Biochemist: The site we want to cover is a difficult mix. It is mostly strand surface, with greasy leucines and isoleucines lying among glutamates, lysines and polar amides. A binder has to cover the grease and still give the charges suitable partners. The target is a DUF3244 domain-containing protein from a Flavobacteriaceae bacterium.
Target sequence: MKKLLLIGFIFFAVISSGFSKSGLTIPVNQTFILGELNAKNYSAEFANVSEFKVLITIQSKTSAQILNELELQPNQKIKLFISKDEIAYFKNDNEQVVKVSLDLNKGVEGMRYIKEK
We start from an antibody Fv, with its heavy and light variable domains written H: and L:, each numbered straight along its own chain.
Starting binder: VH: EVQLQESGPSLVKPSQTLSLTCSVTGDSISSTRWSWIRKFPGNKLEYMGYISSDGSTYYHPSLKSRISITRDTSKNQHYLQLSSVTTEDTATYYCANGSGTYWGEGTLVTVSA VL: DIVLTQSPATLSVTPGDSVSLSCRASQSVRIFLHWYQQKSHESPRLLIKYMDQRNSGIPSRFSGSGSGTDFTLSINSVETEDFGMYFCQQSNNRQYTFGGGTKLEIK

In silico complex, binder last:
Amino acid sequence: MKKLLLIGFIFFAVISSGFSKSGLTIPVNQTFILGELNAKNYSAEFANVSEFKVLITIQSKTSAQILNELELQPNQKIKLFISKDEIAYFKNDNEQVVKVSLDLNKGVEGMRYIKEK
Amino acid sequence: EVQLQESGPSLVKPSQTLSLTCSVTGDSISSTRWSWIRKFPGNKLEYMGYISSDGSTYYHPSLKSRISITRDTSKNQHYLQLSSVTTEDTATYYCANGSGTYWGEGTLVTVSA
Amino acid sequence: DIVLTQSPATLSVTPGDSVSLSCRASQSVRIFLHWYQQKSHESPRLLIKYMDQRNSGIPSRFSGSGSGTDFTLSINSVETEDFGMYFCQQSNNRQYTFGGGTKLEIK
């Protein structure tokens, strides 16, 4: 039997030019993708505002190499400079929805979700 | 409360396989990453490898040909196997969770003829 | 491999002194630098994660700073229970290495 990979596209509004603060809701068994189509270096502050960890992976666009892995614990906040050549993945493998506050120093292109089964 | 406990032999002969078990209570081993670390005489620490929540593994390159980390989710245990040991593998072996917030007590393994 | 060089190897102090322990990486580890304490006959204890974030339950006299290749663990007003080994550890580029350690001992 063929398994379908469901790809969800969610476009959320950039709140202001040059700065963006968003609340992300990441459904069970989904991954939020940040910076896939982005052409500029940026800084991002991630705050886990839920009670479950979020798995974060930084990957090189050009080599597909995994550069960094971290678990963002409940109430943990991380600020990271992200290269235009990097993609950030936010994976929810919990049985509950997780929420991440995302504060960007500029608009970032190519935000979307993937569901993995 | 998460607790980890290492178990296995304290004495292993050269060329044999060292096998250790980490028993976890207070959390499911499928929820996070689980690591093995060892401390040599002289207070040197070496990160050996981990098993991720999806069952994939990472091993330190110097150990890659000799190490295996596996798990049994029904027993909530994960395992370290290190083959072809020498006296240089004498160390205290620890298991820990992925964030490093919880560690086992450690178990001293001596490799000696 | 990314090499972490800790200095000094041994630091002798009197309780109440303030100290700084250094960790230098052979190449940038970005923010992916962590600090552990290990006392005799105990397991390692995570103090600082991601350069400057105190782990839950760690006293405020411990703080971390630095970036890229140069990192510092500071202990303000050392207490008697603080004596022991201190290790930095990095997790950049999926390379997990420890520094050689600094021994903090009573003068």
């Amino acid at each position: 039997m063929k398994k379908l990979l469901l790809i969800g596209f969610i476009f959320f509004a950039v709140i202001s030019s040059g700065f963006s603060k968003s609340g992300l809701t990441i459904p069970v068994n989904q991954t939020f993708i940040l910076g896939e189509l982005n052409a500029k270096n940026y800084s991002a502050e991630f705050a886990n505002v839920s009670e479950f960890k979020v798995l974060i992976t930084i990957q090189s666009k050009t080599s597909a190499q995994i550069l960094n892995e971290l678990e963002l614990q409940p109430n943990q906040k991380i600020k990271l400079f992200i290269s235009k050549d990097e993609i950030a993945y936010f994976k929810n493998d919990n049985e509950q929805v997780v929420k991440v506050s995302l504060d960007l120093n500029k608009g970032v292109e190519g935000m979307r979700y993937i569901k993995e089964k | 409360e998460v607790q980890l406990q290492e178990s296995g032999p304290s004495l292993v002969k050269p060329s044999q396989t060292l096998s250790l078990t980490c028993s976890v209570t207070g959390d499911s081993i499928s929820s996070t990453r689980w690591s093995w670390i060892r401390k040599f005489p002289g207070n040197k620490l070496e990160y050996m490898g981990y098993i991720s929540s999806d069952g994939s593994t990472y091993y330190h390159p110097s150990l890659k040909s000799r190490i295996s980390i596996t798990r049994d989710t029904s027993k909530n245990q994960h395992y370290l196997q290190l083959s072809s040991v020498t006296t240089e593998d004498t160390a205290t072996y620890y298991c820990a969770n992925g964030s490093g917030t919880y560690w086992g007590e450690g178990t001293l393994v001596t490799v000696s003829a | 491999d990314i090499v972490l060089t800790q200095s000094p190897a041994t630091l002798s102090v009197t309780p109440g002194d303030s100290v700084s322990l250094s960790c230098r990486a052979s190449q940038s580890v970005r923010i992916f630098l962590h600090w552990y304490q290990q006392k005799s006959h105990e397991s390692p204890r995570l103090l600082i994660k991601y350069m400057d974030q105190r782990n839950s339950g760690i006293p405020s006299r411990f703080s971390g700073s630095g970036s890229g290749t140069d990192f510092t663990l500071s202990i303000n007003s050392v207490e008697t229970e603080d004596f022991g080994m201190y290790f930095c550890q990095q997790s950049n580029n999926r390379q997990y290495t420890f520094g050689g350690g600094t021994k903090l001992e009573i003068k």
What are we relying on?

Structural biologist: On models alone: the structures and binding effects we discuss are all computed, and none has been measured. The site runs through target L55 to E71 and on to Q76 to E86. Each round changes the running best, and a change is kept only if it is predicted to improve binding.

Biochemist: First round, then. L:R94 is in CDR-L3, and the mutation is L:R94Y, a positive charge exchanged for a neutral ring. Does the binder become less sticky toward the target?

Structural biologist: Yes, less sticky, by prediction, so the start remains the running best. L:R94 packs on target I66 and E69 and forms a salt bridge with E69. The tyrosine shifts to target Q65 and L67, with a backbone-to-backbone hydrogen bond to L67. Heavy-chain hydrogen bonds to target K53, E69 and E71 vanish as well. A likely reason is that tyrosine has no positive charge to offer E69.

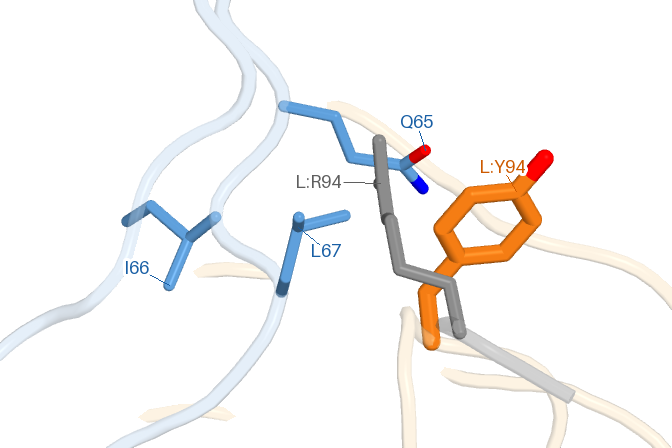
Close-up of L:R94Y, the old binder laid onto the new pose: old side chain gray, new one orange, target Q65, I66 and L67 blue. In every panel, a dashed line is a polar contact in that particular model; the text counts only contacts that most of the models share.

Biochemist: Next, three mutations together: H:R33T in CDR-H1, L:F32S in CDR-L1 and L:Y50H in CDR-L2. Suppose someone swapped in all of them. Would that be an upgrade for binding?

Structural biologist: No, a large predicted downgrade, and the start stands. In it, L:F32 packs on target N68, L70 and L80, L:Y50 packs on L70, Q76 and I78, and H:R33 only grazes E69 and E71. None of the replacements can be placed reliably. Losing two greasy contact surfaces from the light chain may be the cause, but the round can't divide the blame.

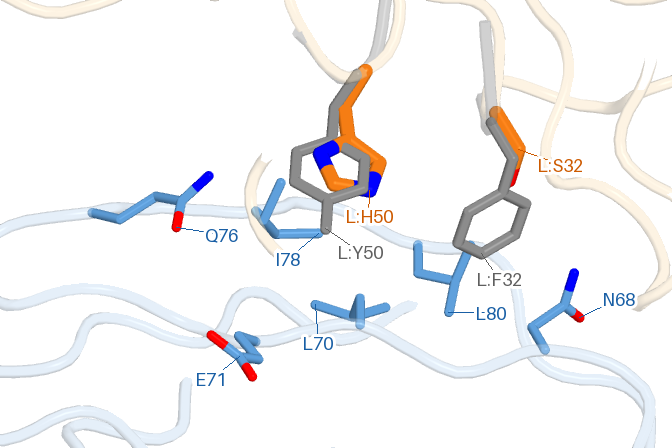
Close-up of L:Y50H and L:F32S, the variant laid onto the earlier design's pose, with target N68, L70, E71, Q76, I78 and L80.

Biochemist: Let's take L:F32 alone, then, with a gentler change. L:F32L stays greasy but gives up the ring. Does it leave binding intact?

Structural biologist: No, it impairs predicted binding, and badly, so the start is still the running best. The phenylalanine's packing on target N68, L70 and L80 is gone, and the model doesn't settle on a position for the leucine. My inference is that grease alone isn't enough here and the flat aromatic ring matters.

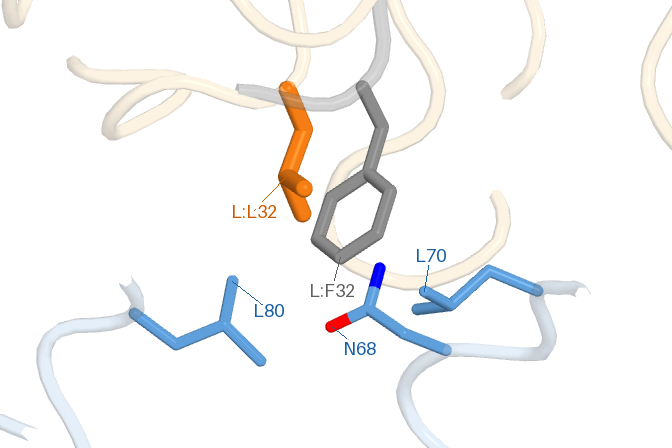
Close-up of L:F32L, with target N68, L70 and L80.

Biochemist: Over to CDR-H2 and H:S52R, a small polar side chain replaced by a long, positive one. Relative to the running best, is this a tighter or a looser binder of the target?

Structural biologist: Neither; the predicted affinity roughly matches the reference, and the mutation isn't carried forward. H:S52 has no steady contact with the target, whereas the arginine makes a salt bridge with target E69. Opposite charges explain the new contact, but not why it brings no predicted gain.

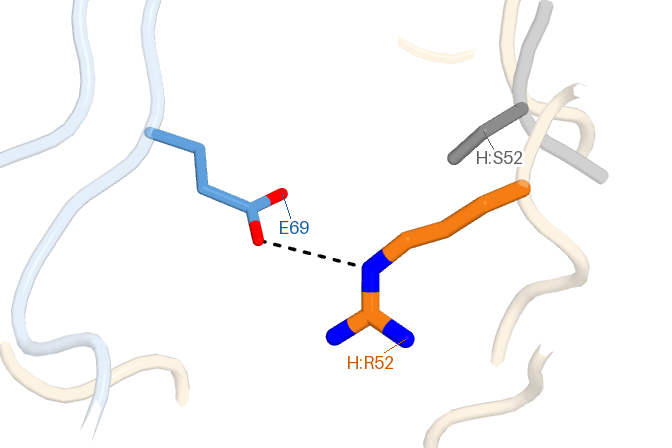
Close-up of H:S52R, with target E69.

Biochemist: The same arginine comes back in company: H:R33F, H:S52R and H:G98S, the last in CDR-H3. Does this trio make the binder less sticky toward the target?

Structural biologist: No, it is predicted to be stickier, and all three mutations enter the running best. H:F33 now packs on target L55, E69 and E71, which the old arginine at most grazed. H:R52 makes its salt bridge with E69, and H:S98 touches nothing steadily, like the glycine before it. Some light-chain hydrogen bonds to N68 and Q76 drop out. The added aromatic packing may help, but the gain belongs to the set.

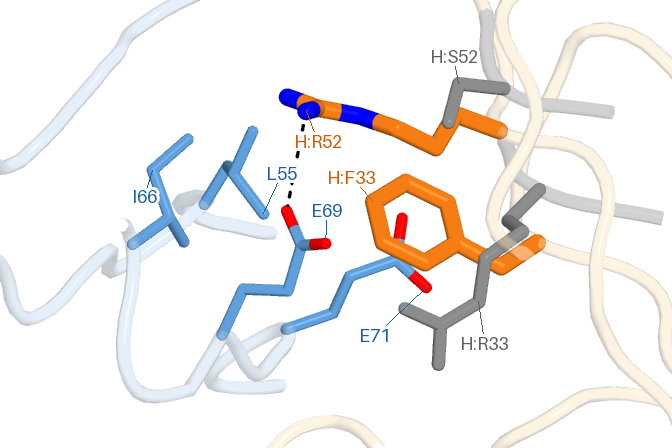
Close-up of H:R33F and H:S52R, with target L55, I66, E69 and E71.

Biochemist: On that new running best, another trio: H:T32S in CDR-H1, L:M51V in CDR-L2 and L:N92F in CDR-L3. Would swapping them in be an upgrade for binding?

Structural biologist: No, a large downgrade in the predictions; the running best is unchanged. Before the change, H:T32 hydrogen-bonds to target E71, the backbone of L:N92 hydrogen-bonds to N68, and L:M51 has no steady contact. Afterwards none of the new residues has a trustworthy position. Any of the three could be responsible.

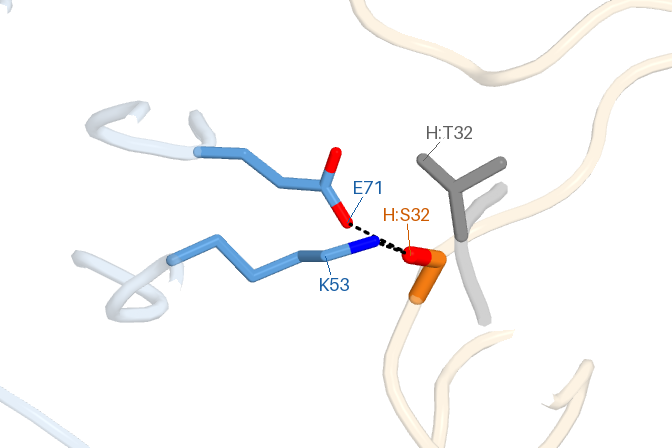
Close-up of H:T32S, with target K53 and E71.

Biochemist: So separate them. L:N92F alone puts a bulky ring where a small amide was. Does that leave binding intact?

Structural biologist: No, predicted binding is again heavily impaired, and the mutation is dropped. This one change is enough for a large loss, though that doesn't clear its former partners. The backbone hydrogen bond from L:N92 to target N68 disappears, and the phenylalanine has no dependable pose. Size is the plausible culprit: the ring may not fit where asparagine does.

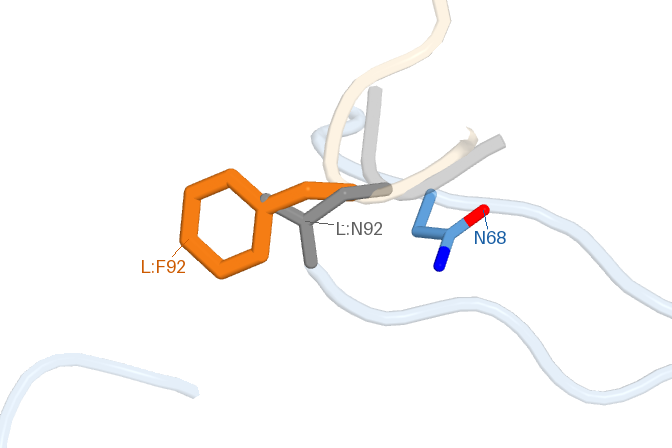
Close-up of L:N92F, with target N68.

Biochemist: L:F32L was tried on the start, but the heavy chain has changed since. On the current running best, is L:F32L a tighter or a looser binder?

Structural biologist: Looser, and by a wide predicted margin, so L:F32 stays. The phenylalanine still packs on target N68, L70 and L80 in this background, and the leucine again can't be placed with confidence. The same result on two backgrounds strengthens the inference that this spot wants an aromatic ring.

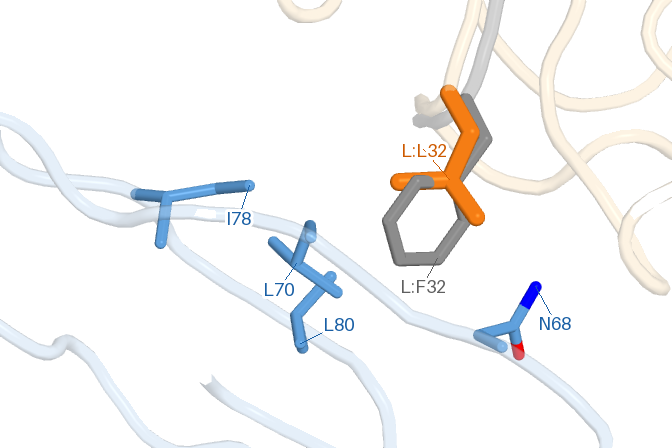
Close-up of L:F32L, with target N68, L70, I78 and L80.

Biochemist: Now the newer phenylalanine, in CDR-H1. H:F33I keeps it greasy but makes it smaller and ringless. Does the binder become less sticky toward the target?

Structural biologist: Yes, it is predicted to be less sticky, and H:F33 is retained. The phenylalanine packs on target L55, E69 and E71, while isoleucine makes only glancing contact with L55 and E71. H:S53 picks up a hydrogen bond to target D93, which evidently doesn't compensate. The smaller side chain probably covers too little of the surface.

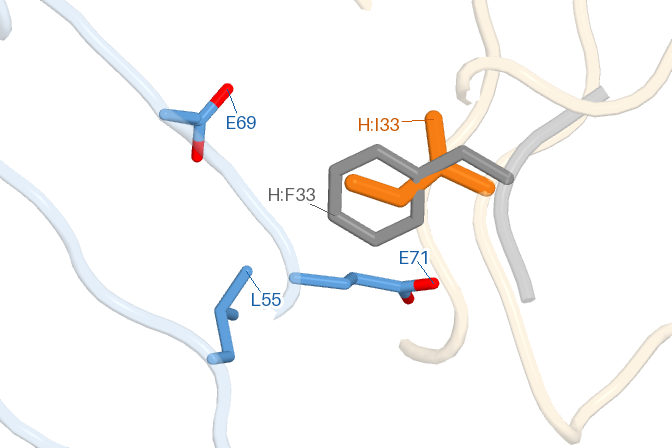
Close-up of H:F33I, with target L55, E69 and E71.

Biochemist: H:I29V, also in CDR-H1, trims a greasy side chain only slightly. Suppose someone swapped it in. An upgrade for binding?

Structural biologist: Yes, a predicted upgrade, and valine joins the running best. Neither the isoleucine nor the valine has a steady contact with the target, so the contacts don't explain the gain. An indirect effect within the loop is possible, but nothing here shows it.

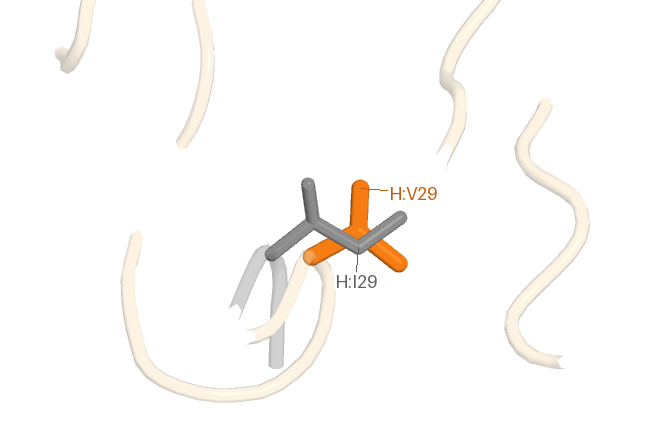
Close-up of H:I29V, with no target residue close enough to be drawn.

Biochemist: Back to CDR-L3 for L:N93T, an amide exchanged for a small side chain with a hydroxyl. Does it leave binding intact?

Structural biologist: Yes, and it improves it, according to the model, so L:T93 is carried forward. Both asparagine and threonine touch target L67 and N68 only lightly. With the contacts this similar, I can't name a cause.

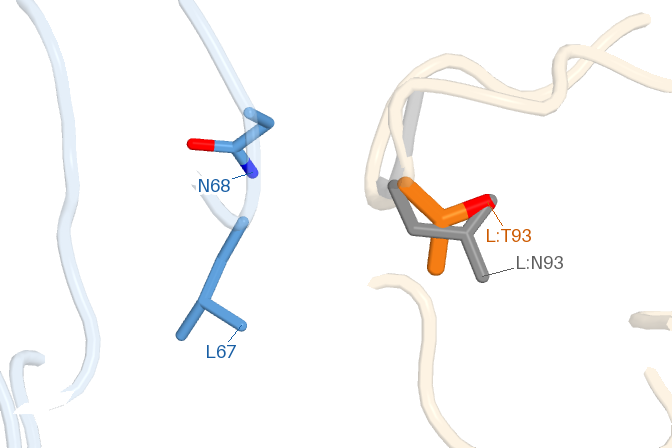
Close-up of L:N93T, with target L67 and N68.

Biochemist: L:Y50 in CDR-L2 has so far changed only as part of a group. Alone, L:Y50N replaces the ring with a short amide. Tighter or looser than the running best?

Structural biologist: Looser, with a large predicted loss; the tyrosine stays. L:Y50 packs on target L70, whereas the asparagine just brushes Q76 and I78. L:F32 also loses its packing on N68, and L:R94 its salt bridge with E69. New hydrogen bonds to I66 and E71 don't rescue it. Asparagine is probably too small and polar to cover L70.

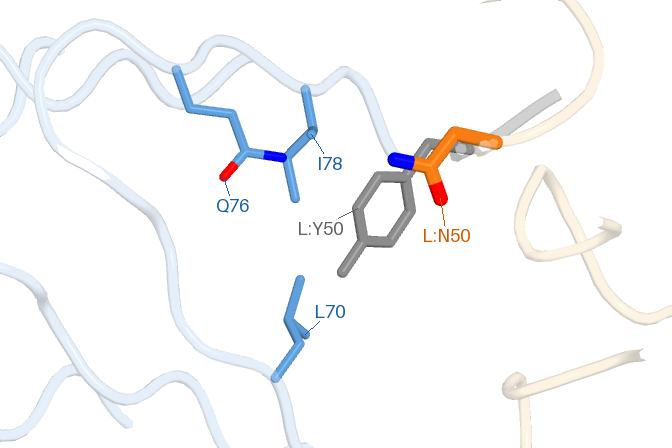
Close-up of L:Y50N, with target L70, Q76 and I78.

Biochemist: Perhaps reach matters. L:Y50Q has the same amide on a longer chain. Is the binder less sticky toward the target with it?

Structural biologist: Yes, far less sticky by prediction, and it isn't kept. The glutamine packs on target I78 instead of L70. Hydrogen bonds from L:Q53 to K77 and from L:N92 to N68 are lost, though H:S53 gains some to K53 and E71. Extra length doesn't restore what the tyrosine supplies, which again suggests a need for the ring.

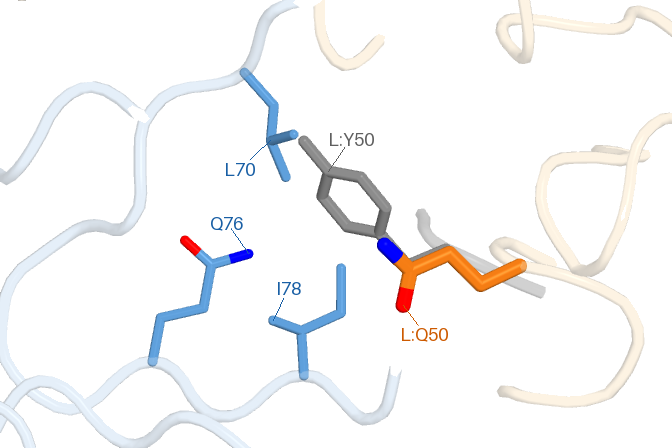
Close-up of L:Y50Q, with target L70, Q76 and I78.

Biochemist: And L:Y50K, which is longer still and positively charged? Would that be an upgrade?

Structural biologist: No, another large predicted downgrade, and the running best keeps its tyrosine. The packing on target L70 goes, and the lysine has no pose worth trusting. A charged, flexible chain is likely a poor substitute for a ring against a leucine.

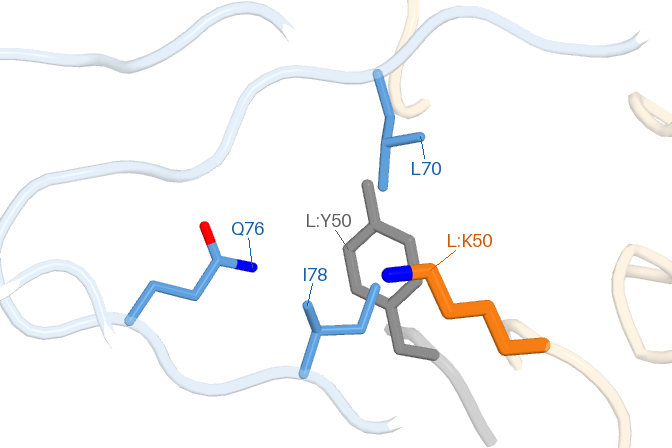
Close-up of L:Y50K, with target L70, Q76 and I78.

Biochemist: To CDR-H1 again. H:T32V holds the size nearly constant and removes the hydroxyl. Does that leave binding intact?

Structural biologist: No, it severely impairs predicted binding, so threonine remains. H:T32 hydrogen-bonds to target K53 and E71. The valine packs on L55 and E71 and has a backbone hydrogen bond to E71, but its contact with K53 is gone. Nearby, H:S31 loses K53, and H:F33 and H:Y50 lose some packing. The missing hydroxyl is the likeliest reason.

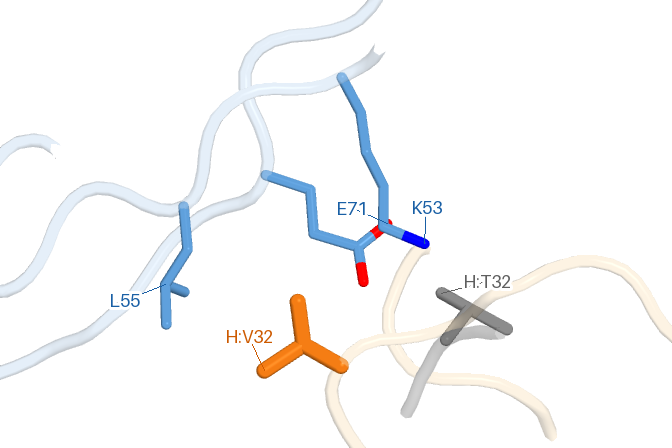
Close-up of H:T32V, with target K53, L55 and E71.

Biochemist: One more trio: H:R52Q in CDR-H2, L:Y50W in CDR-L2 and L:T93Y in CDR-L3. Together, tighter or looser than the running best?

Structural biologist: Looser, by a large predicted margin, and none is adopted. H:R52 has a salt bridge with target E69, which the neutral glutamine reduces to a hydrogen bond. L:W50 packs more widely than tyrosine, on L70, L72, Q76 and I78, and L:Y93 packs on L67. Yet H:Y50 loses its packing on E69, and L:Q53 its hydrogen bond to K77. Lost charge or added bulk could be to blame; the round can't say which.

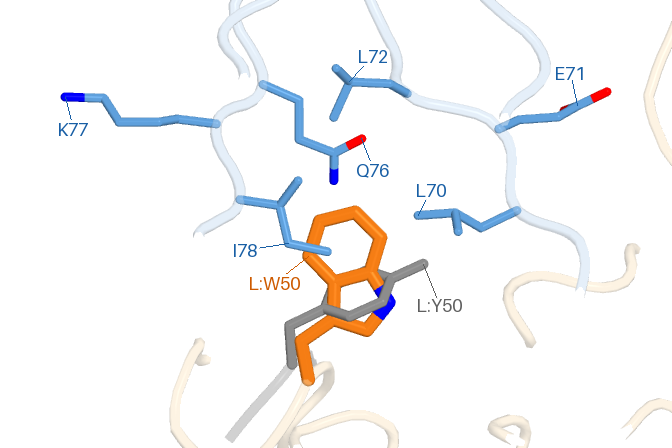
Close-up of L:Y50W, with target L70, E71, L72, Q76, K77 and I78.

Biochemist: Which design is left as the overall best?

Structural biologist: The one carrying H:I29V, H:R33F, H:S52R, H:G98S and L:N93T, predicted to bind far better than the start.
Final binder: VH: EVQLQESGPSLVKPSQTLSLTCSVTGDSVSSTFWSWIRKFPGNKLEYMGYIRSDGSTYYHPSLKSRISITRDTSKNQHYLQLSSVTTEDTATYYCANSSGTYWGEGTLVTVSA VL: DIVLTQSPATLSVTPGDSVSLSCRASQSVRIFLHWYQQKSHESPRLLIKYMDQRNSGIPSRFSGSGSGTDFTLSINSVETEDFGMYFCQQSNTRQYTFGGGTKLEIK

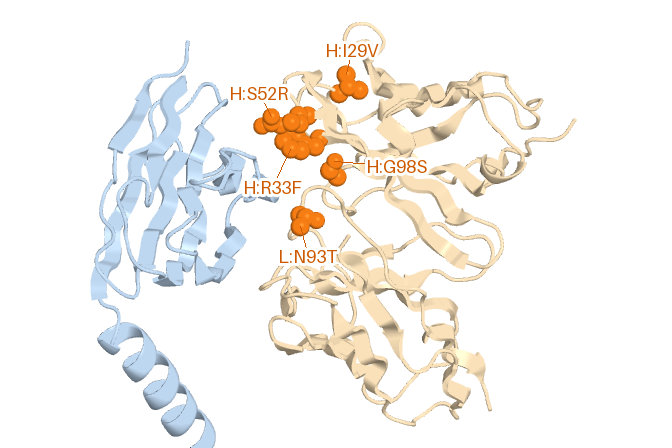
The whole final complex, target pale blue and binder pale orange, with the side chains that differ from the start as orange spheres.

Biochemist: So what does this target want from a binder?

Structural biologist: The predictions favor aromatic rings over the greasy strand residues. L:F32 covers target N68, L70 and L80, and leucine fails there on two backgrounds. L:Y50 covers L70, and asparagine, glutamine and lysine all fail. Tryptophan was tried only in company, so it remains open. H:F33 suits L55, E69 and E71 better than isoleucine does.

Biochemist: And the charges?

Structural biologist: Target E69 favors positive partners. L:R94 looks valuable, since tyrosine is predicted to be worse. H:R52 is less certain: it was neutral alone on the start and was kept as part of a group. At H:32, the models favor threonine's hydroxyl, facing K53 and E71, over valine; serine was never isolated. L:N92 should stay small, because phenylalanine there is predicted to be very costly. H:V29 and L:T93 are favored for reasons the contacts don't reveal.

Biochemist: What should a designer avoid?

Structural biologist: Polar or charged replacements for the light-chain rings, bulk at L:92, and the loss of L:R94's charge. Be wary, too, of counting any new contact as progress: several losing variants gained hydrogen bonds or packing while giving up contacts elsewhere.